Researcher: The target is the transcriptional repressor DicA from Eubacteriales, possibly a single domain: MVVDTFKLGNRLRELRENIHATQQELAEALEVSHSYYSRLEEGRRGMTLKTLYRLVDYYDTDANTILDIPKKEERKRGR

The starting antibody Fv is: VH: EVQLQQSGTVLARPGASVKMSCEASGYDFRLYAMHWVKQRPGQGLEWIGAINPNKGRTSYIQKFKGKAKLTAVTSTTSVYMELSSLTNEDSAVYYCTLNFTDPDFDYWGQGTLVTVSA VL: EIVLTQSPVTLSVTPGDSVSLSCRASRDVSNYLHWFQQTSHESPRLLIKYASTLVSGIPSRFSGSGSGTDFTLSINSVETEDFGMYFCQQSSGGTLTFGGGTKLEIK

In silico complex, binder last:
């Protein structure tokens, strides 16, 4: 798979809005500036592994959900 | 399928507190905030607040700060709202709902009627 | 907090009439304005999202327009099931607010 920062940015926005959180709340949880986080959602900046680990912890979910990547079982039909 | 099941009708006296529940099923409880809405007879809808079930983070409209308290229990996928210092103005139907950010995710509980009388 | 003012408060019409309901915001909410219907003892349902996007499953006689502070819900040829309450709701800030509602009633 190829990294698409715009698709990832839209996914991050969706996850945040679904829990009724502000960009500032996410920036604080990720220990980044509001501007940095805003650029993540706009797709103007790629996500680091550190940020991914923090998002997994913040949302209490798995990396596949954060990245919107189907799990290997789901991609192999007939499992 | 998504379902929001609310607790039953409450009869209360002025000055008391009431706690009502909203049990959620059919979706990933941790990925959606639960919102609460008040509707008095002959009046419109009022947004009370929302709770993020993961960390218990809440937000409230100013009118309901100190009046309403939202909590969540992830193991039972349930959200609770406690209303304190009840007055006649608190007599209303209270809804839990998931919608306000995902337009195709428009699910509402059936409502809990609260009646406050002397 | 953002105040939404709906007008008229009550609108009496005959089935088949076309109507427009107004919602005015106290400050700019961009397109973060949504319309809800409540036609029975049931919970409200979403009709229009983001000012003008018709929700899946809602009849095409419903439409929305506007941006910023002035918004309109239009119903082309009102049907008997359309009578009830209509609320606008904004989501542009950290808190959500509803308008006071417009009652659509049979003349």
């Amino acid at each position: 798979m190829v990294v698409d920062t715009f698709k990832l940015g839209n996914r991050l926005r969706e996850l945040r809005e679904n829990i009724h959180a502000t960009q500032q709340e996410l920036a604080e949880a990720l220990e980044v500036s509001h501007s940095y986080y805003s650029r993540l959602e706009e797709g103007r900046r790629g996500m680091t592994l550190k940020t991914l680990y923090r998002l997994v912890d913040y949302y209490d979910t798995d990396a596949n959900t954060i990245l919107d990547i189907p799990k290997k079982e789901e991609r192999k039909r007939g499992r | 399928e998504v379902q929001l099941q609310q607790s039953g009708t409450v009869l209360a006296r002025p000055g008391a507190s009431v706690k009502m529940s909203c049990e959620a099923s059919g979706y990933d409880f941790r990925l959606y905030a639960m919102h609460w809405v008040k509707q008095r007879p002959g009046q419109g809808l009022e947004w009370i607040g929302a709770i993020n079930p993961n960390k218990g983070r809440t937000s409230y409209i100013q009118k309901f700060k100190g009046k309403a308290k939202l909590t969540a229990v992830t193991s039972t996928t349930s959200v609770y709202m406690e209303l304190s210092s009840l007055t006649n103005e608190d007599s209303a139907v209270y809804y839990c709902t998931l919608n306000f950010t995902d337009p195709d995710f428009d699910y509402w509980g059936q409502g809990t009627l609260v009646t406050v009388s002397a | 907090e953002i105040v939404l003012t709906q007008s008229p408060v009550t609108l009496s019409v005959t089935p088949g009439d076309s109507v427009s309901l107004s919602c005015r915001a106290s400050r700019d909410v961009s397109n973060y304005l949504h319309w809800f219907q409540q036609t029975s003892h049931e919970s409200p349902r979403l009709l229009i999202k983001y000012a003008s996007t018709l929700v899946s499953g809602i009849p095409s006689r419903f439409s929305g327009s506007g941006s910023g502070t002035d918004f309109t819900l239009s119903i082309n040829s009102v049907e008997t099931e359309d009578f009830g309450m209509y609320f606008c709701q904004q989501s542009s800030g950290g808190t959500l607010t509803f308008g006071g509602g417009t009652k659509l009633e049979i003349k």

How does it sit?

Modeller: Binder residues are marked HC (heavy chain) or LC (light chain), numbered sequentially along each; unmarked residues are the target's. The Fv grips a helix end and the following loop. HC Y32 rests against N18, HC A33 pairs backbones with it, and HC H35 and LC L96 flank H20. Heavy CDR2 reaches I19, E25, Y58 and Y59. All structures and binding effects here are computed, not measured, and may be mistaken.

Researcher: Imagine a first trial with HC N52R/N99F/F100A. How would affinity compare?

Modeller: Predicted affinity is higher, making this the current lead. HC N52 merely lay against I19; arginine also hydrogen-bonds to the I19 and H20 backbone, touches A21 and forms a salt bridge with E25. The other two mutations make little or no contact, so arginine is the likeliest contributor, though it is not isolated.

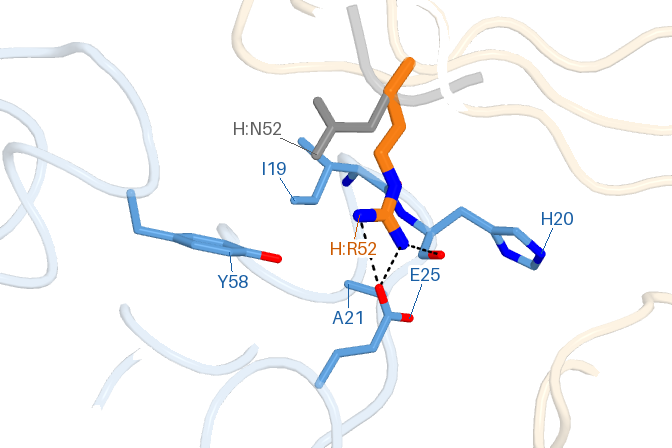
HC N52R with target I19, H20, A21 and E25, showing the old side chain gray, the new orange and target residues blue. Dashes in these pictures mark polar contacts in a single prediction; some don't hold up in repeat predictions, and the text doesn't count them.

Researcher: Tell me what HC Y32W/R52I/T101Y does to affinity.

Modeller: It lowers predicted affinity sharply, and the variant cannot be placed reliably. Isoleucine cannot reproduce HC R52's hydrogen bonds or salt bridge, and larger rings near N18 and E17 might crowd the helix.

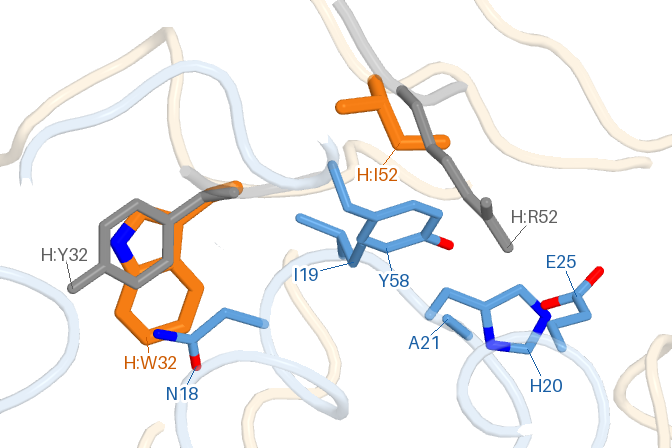
HC R52I and HC Y32W with target N18, I19, H20 and E25.

Researcher: Is HC R52N/N54Y with LC S91Y an improvement or a regression?

Modeller: A large predicted regression, again without a trustworthy pose. HC N54 only grazed D60 and LC S91 had no stable contact, so the clearest sacrifice is HC R52's reach to E25.

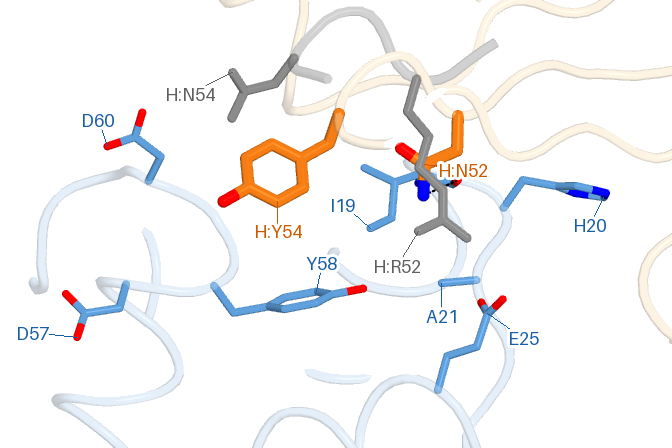
HC R52N/N54Y with target I19, H20, E25 and D60.

Researcher: Does HC Y32S with LC Y50I outperform the current lead?

Modeller: No, it is predicted to do far worse, and its placement is uncertain. HC Y32 covered N18, while LC Y50 hydrogen-bonded to R13 and E17. Serine is much smaller and isoleucine has no hydroxyl, so either loss could matter.

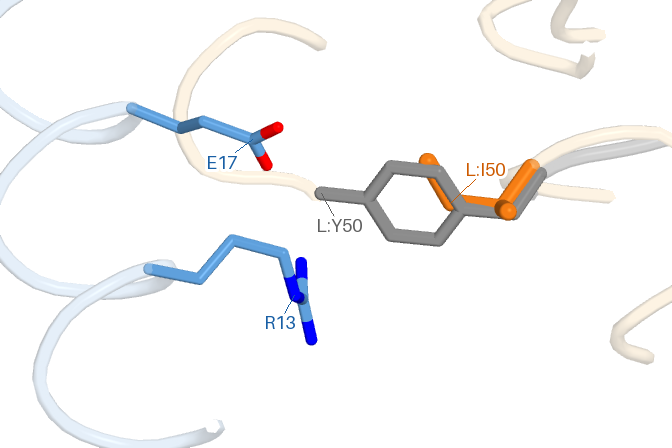
LC Y50I with target R13 and E17, the variant overlaid on the earlier design's pose.

Researcher: Does HC T58A/T101V weaken or strengthen binding?

Modeller: It strengthens predicted binding and is carried forward. HC T101 only brushed E17; valine nestles against E14 and E17 and makes a backbone hydrogen bond to N18, replacing contacts from HC D102. It may suit the glutamates' carbon stems. HC position 58 stays off the target, but an indirect effect is possible.

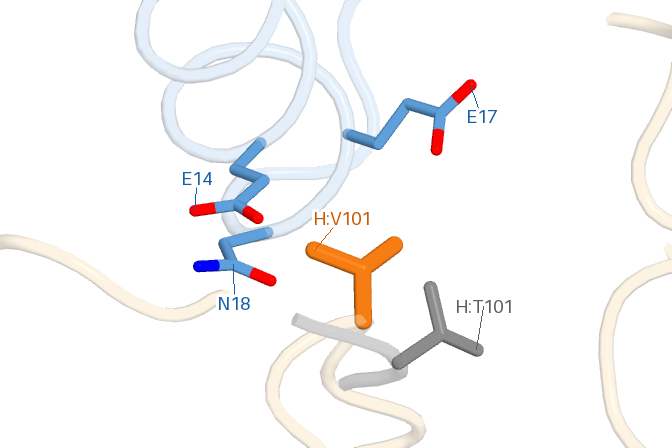
HC T101V with target E14, E17 and N18.

Researcher: Suppose the current lead takes HC R52N/N54Y and LC Y50W. How does it compare?

Modeller: Predicted affinity is much lower. HC N52 keeps only the I19 contact, and LC W50 loses tyrosine's hydrogen bond to E17. HC Y54 settles against D60, apparently too little compensation.

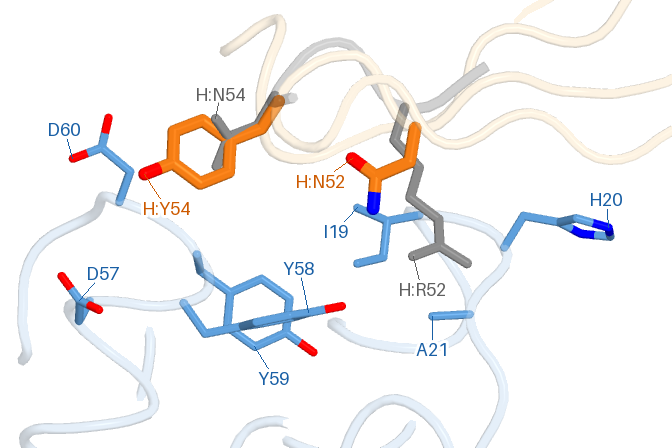
HC R52N/N54Y with target I19, H20, Y58 and D60.

Researcher: What does HC R52N with LC L96D do to affinity?

Modeller: It lowers it in the prediction. Arginine's polar network disappears again, LC D96 scarcely reaches H20 where leucine sat against it, and LC G94 loses its backbone bond to H20.

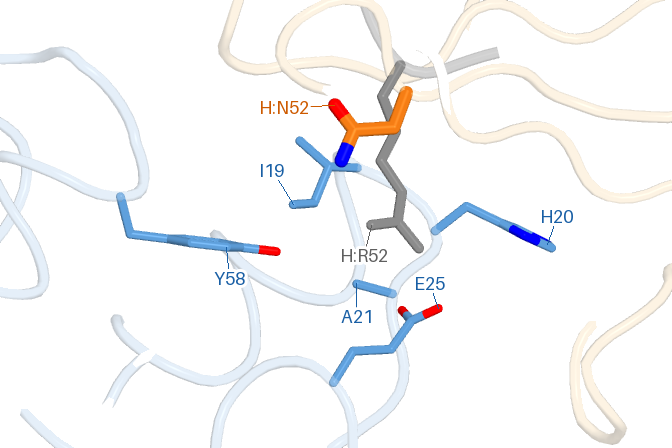
HC R52N with target I19, H20, A21 and E25.

Researcher: Is HC P103Q with LC L96D a step forward or back?

Modeller: A predicted step forward, and the new current lead. With HC R52 present, LC D96 hydrogen-bonds to H20. HC Q103 bonds to N18, where proline made no lasting contact, and HC D102 gains a salt bridge with R13. This suggests the previous setback owed more to losing arginine than to adding aspartate.

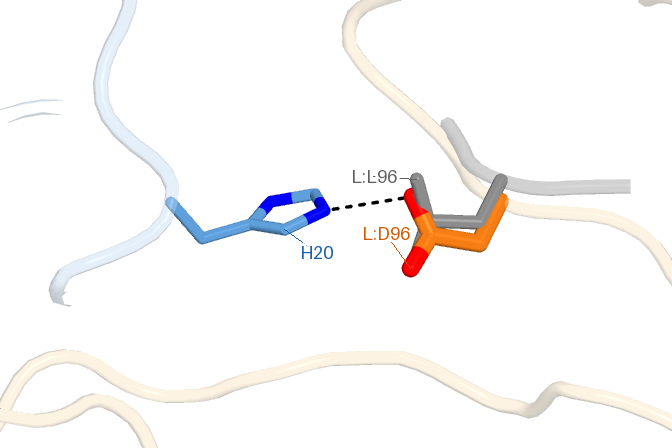
LC L96D with target H20.

Researcher: Does HC R52F/D102L with LC Y50W beat the current lead?

Modeller: No, it falls far short in the prediction. HC F52 lies against I19 and Y58 but cannot pair with E25. HC L102 gives up the R13 salt bridge, and LC W50 loses tyrosine's hydrogen bond to R13. Hydrophobic bulk seems a poor substitute for these polar links.

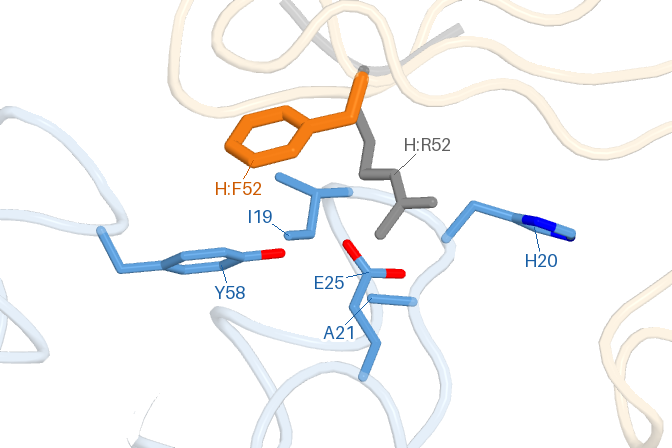
HC R52F with target I19, A21, E25 and Y58.

Researcher: Is binding stronger or weaker with HC R57Y/Q103L?

Modeller: It is predicted to be weaker. HC R57 formed another salt bridge with E25, which tyrosine hardly touches. Leucine cannot make HC Q103's hydrogen bond to N18, and fresh contacts from HC V101 and HC D102 apparently don't compensate.

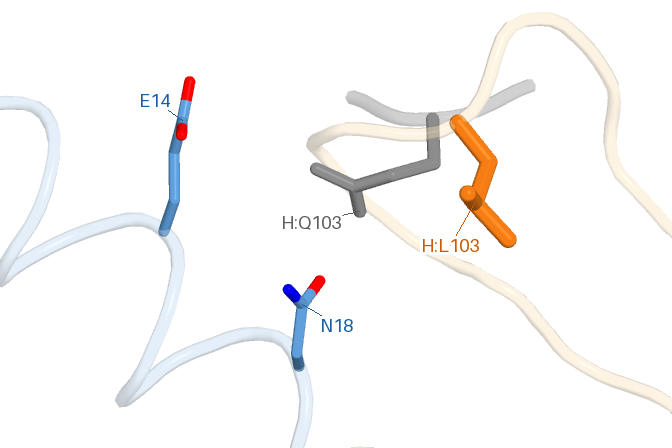
HC Q103L with target E14 and N18.

Researcher: Picture HC D102L with LC Y32L. Where does affinity land?

Modeller: Lower, as modelled. HC L102 removes a negative charge near E14 and E17, which might help, but trades the R13 salt bridge for simple contact. LC L32 also loses tyrosine's hydrogen bond to E17. Either could explain the drop.

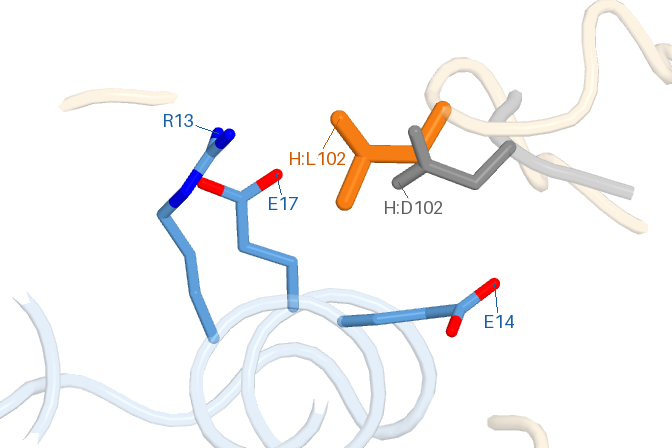
HC D102L with target R13, E14 and E17.

Researcher: Tell me how HC A50S/A100R with LC G93T affects affinity.

Modeller: It raises predicted affinity, so these mutations stay. HC A50 simply touched H20; serine adds a hydrogen bond with little extra bulk. HC D102 now pairs with R11 and bonds to N18. HC R100 only skims N18, and LC T93 skims H20 and T22, so their roles are unclear.

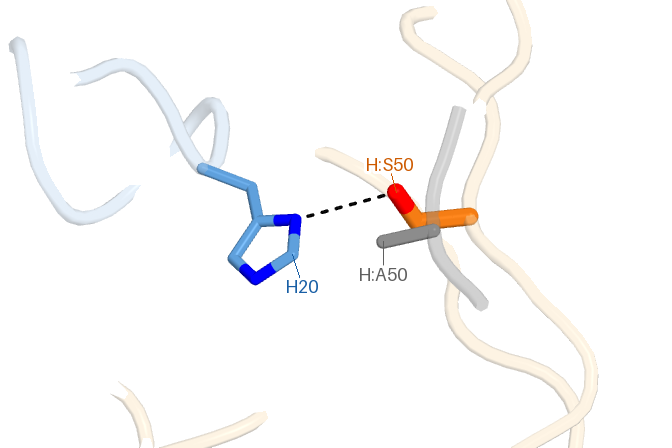
HC A50S with target H20.

Researcher: Is HC Y32F/S50M/Q103S a gain or a loss?

Modeller: A large predicted loss. HC F32 still covers N18, but HC M50 touches H20 without serine's hydrogen bond, and HC W47 loses contact there. HC S103 seems too short to reach E14 and E17, which glutamine engages in the current lead.

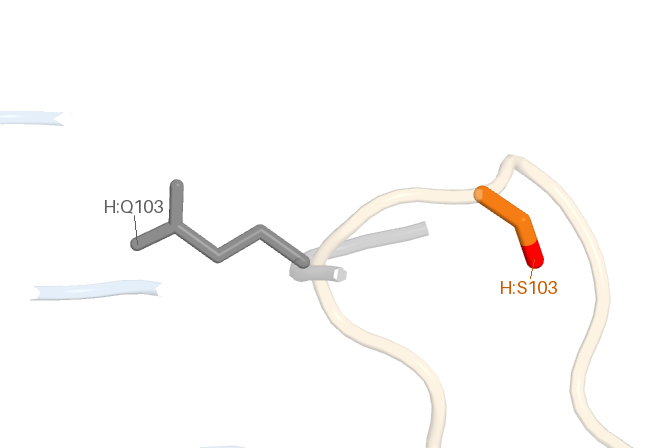
HC Q103S, with the old binder overlaid on the new pose and no target residue near enough to draw.

Researcher: Does HC R30N with LC Y50R outperform the current lead?

Modeller: No, predicted binding is far poorer. HC R30's salt bridge with D60 disappears. LC R50 replaces tyrosine's hydrogen bond to E17 with a salt bridge, but brings positive charge beside R13, and HC Q103 loses its contacts.

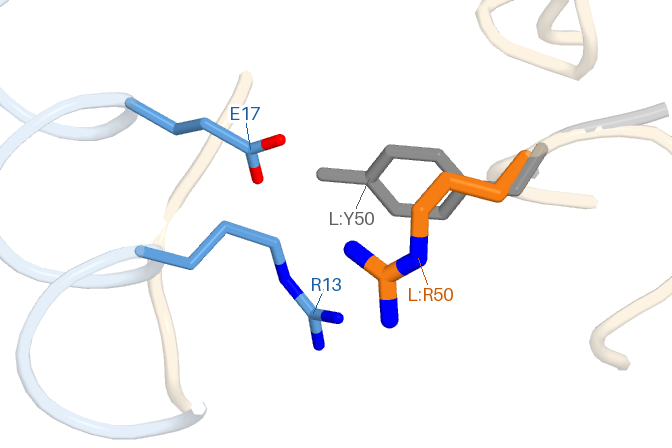
LC Y50R with target R13 and E17.

Researcher: Does HC R30Y with LC Y50R strengthen or weaken binding?

Modeller: It greatly weakens predicted binding. Like asparagine, HC Y30 only grazes I19 and leaves D60 unpaired, while LC R50 again sits near R13. Both trials combine these liabilities, so neither can be singled out.

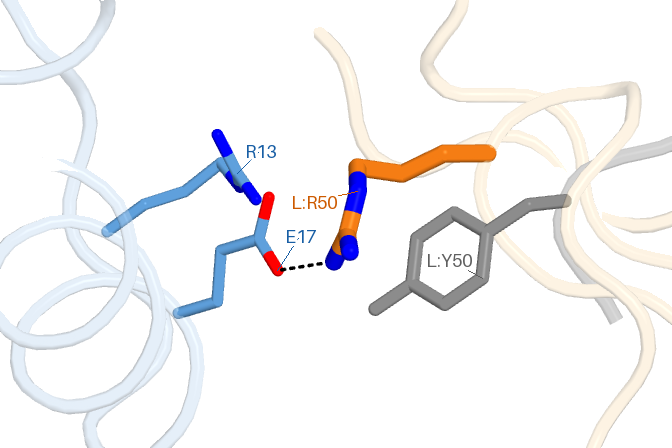
LC Y50R beside target R13 and E17.

Researcher: Which design comes out best overall?

Modeller: The one carrying HC A50S/N52R/T58A/N99F/F100R/T101V/P103Q and LC G93T/L96D. Its interface is confidently modelled, and it is predicted to bind far better than the start: VH: EVQLQQSGTVLARPGASVKMSCEASGYDFRLYAMHWVKQRPGQGLEWIGSIRPNKGRASYIQKFKGKAKLTAVTSTTSVYMELSSLTNEDSAVYYCTLFRVDQDFDYWGQGTLVTVSA VL: EIVLTQSPVTLSVTPGDSVSLSCRASRDVSNYLHWFQQTSHESPRLLIKYASTLVSGIPSRFSGSGSGTDFTLSINSVETEDFGMYFCQQSSTGTDTFGGGTKLEIK

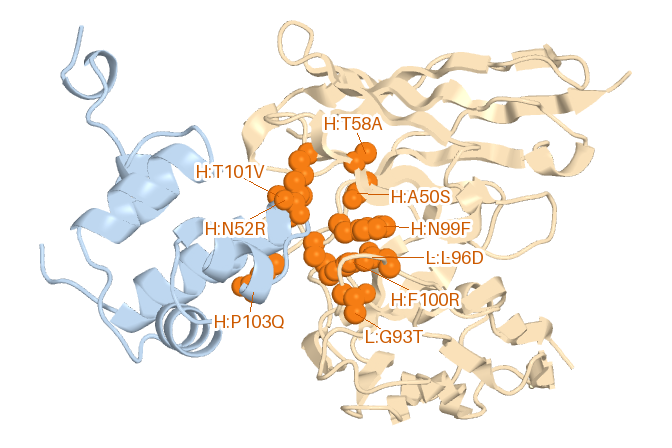
The final complex, with the target pale blue, the binder pale orange and side chains differing from the start as orange spheres.

Researcher: What does this target want from a binder?

Modeller: The predictions favor a polar grip around E17 through H20, with charge pairs at its edges. Arginine at HC 52 has the most consistent support, reaching both the loop backbone and E25; every variant replacing it fares worse. H20 suits small hydrogen-bonding partners, HC S50 and LC D96, alongside the rings of HC H35 and HC W47. N18 takes HC Y32 and the HC A33 backbone, while E17 takes LC Y32, LC Y50 and HC Q103. Farther out, HC R30 pairs with D60 and HC D102 with R11.

The predictions disfavor swapping these polar partners for hydrophobic ones, shortening the long side chains, or placing positive charge beside R13. Because mutations always came in groups, each preference remains an inference.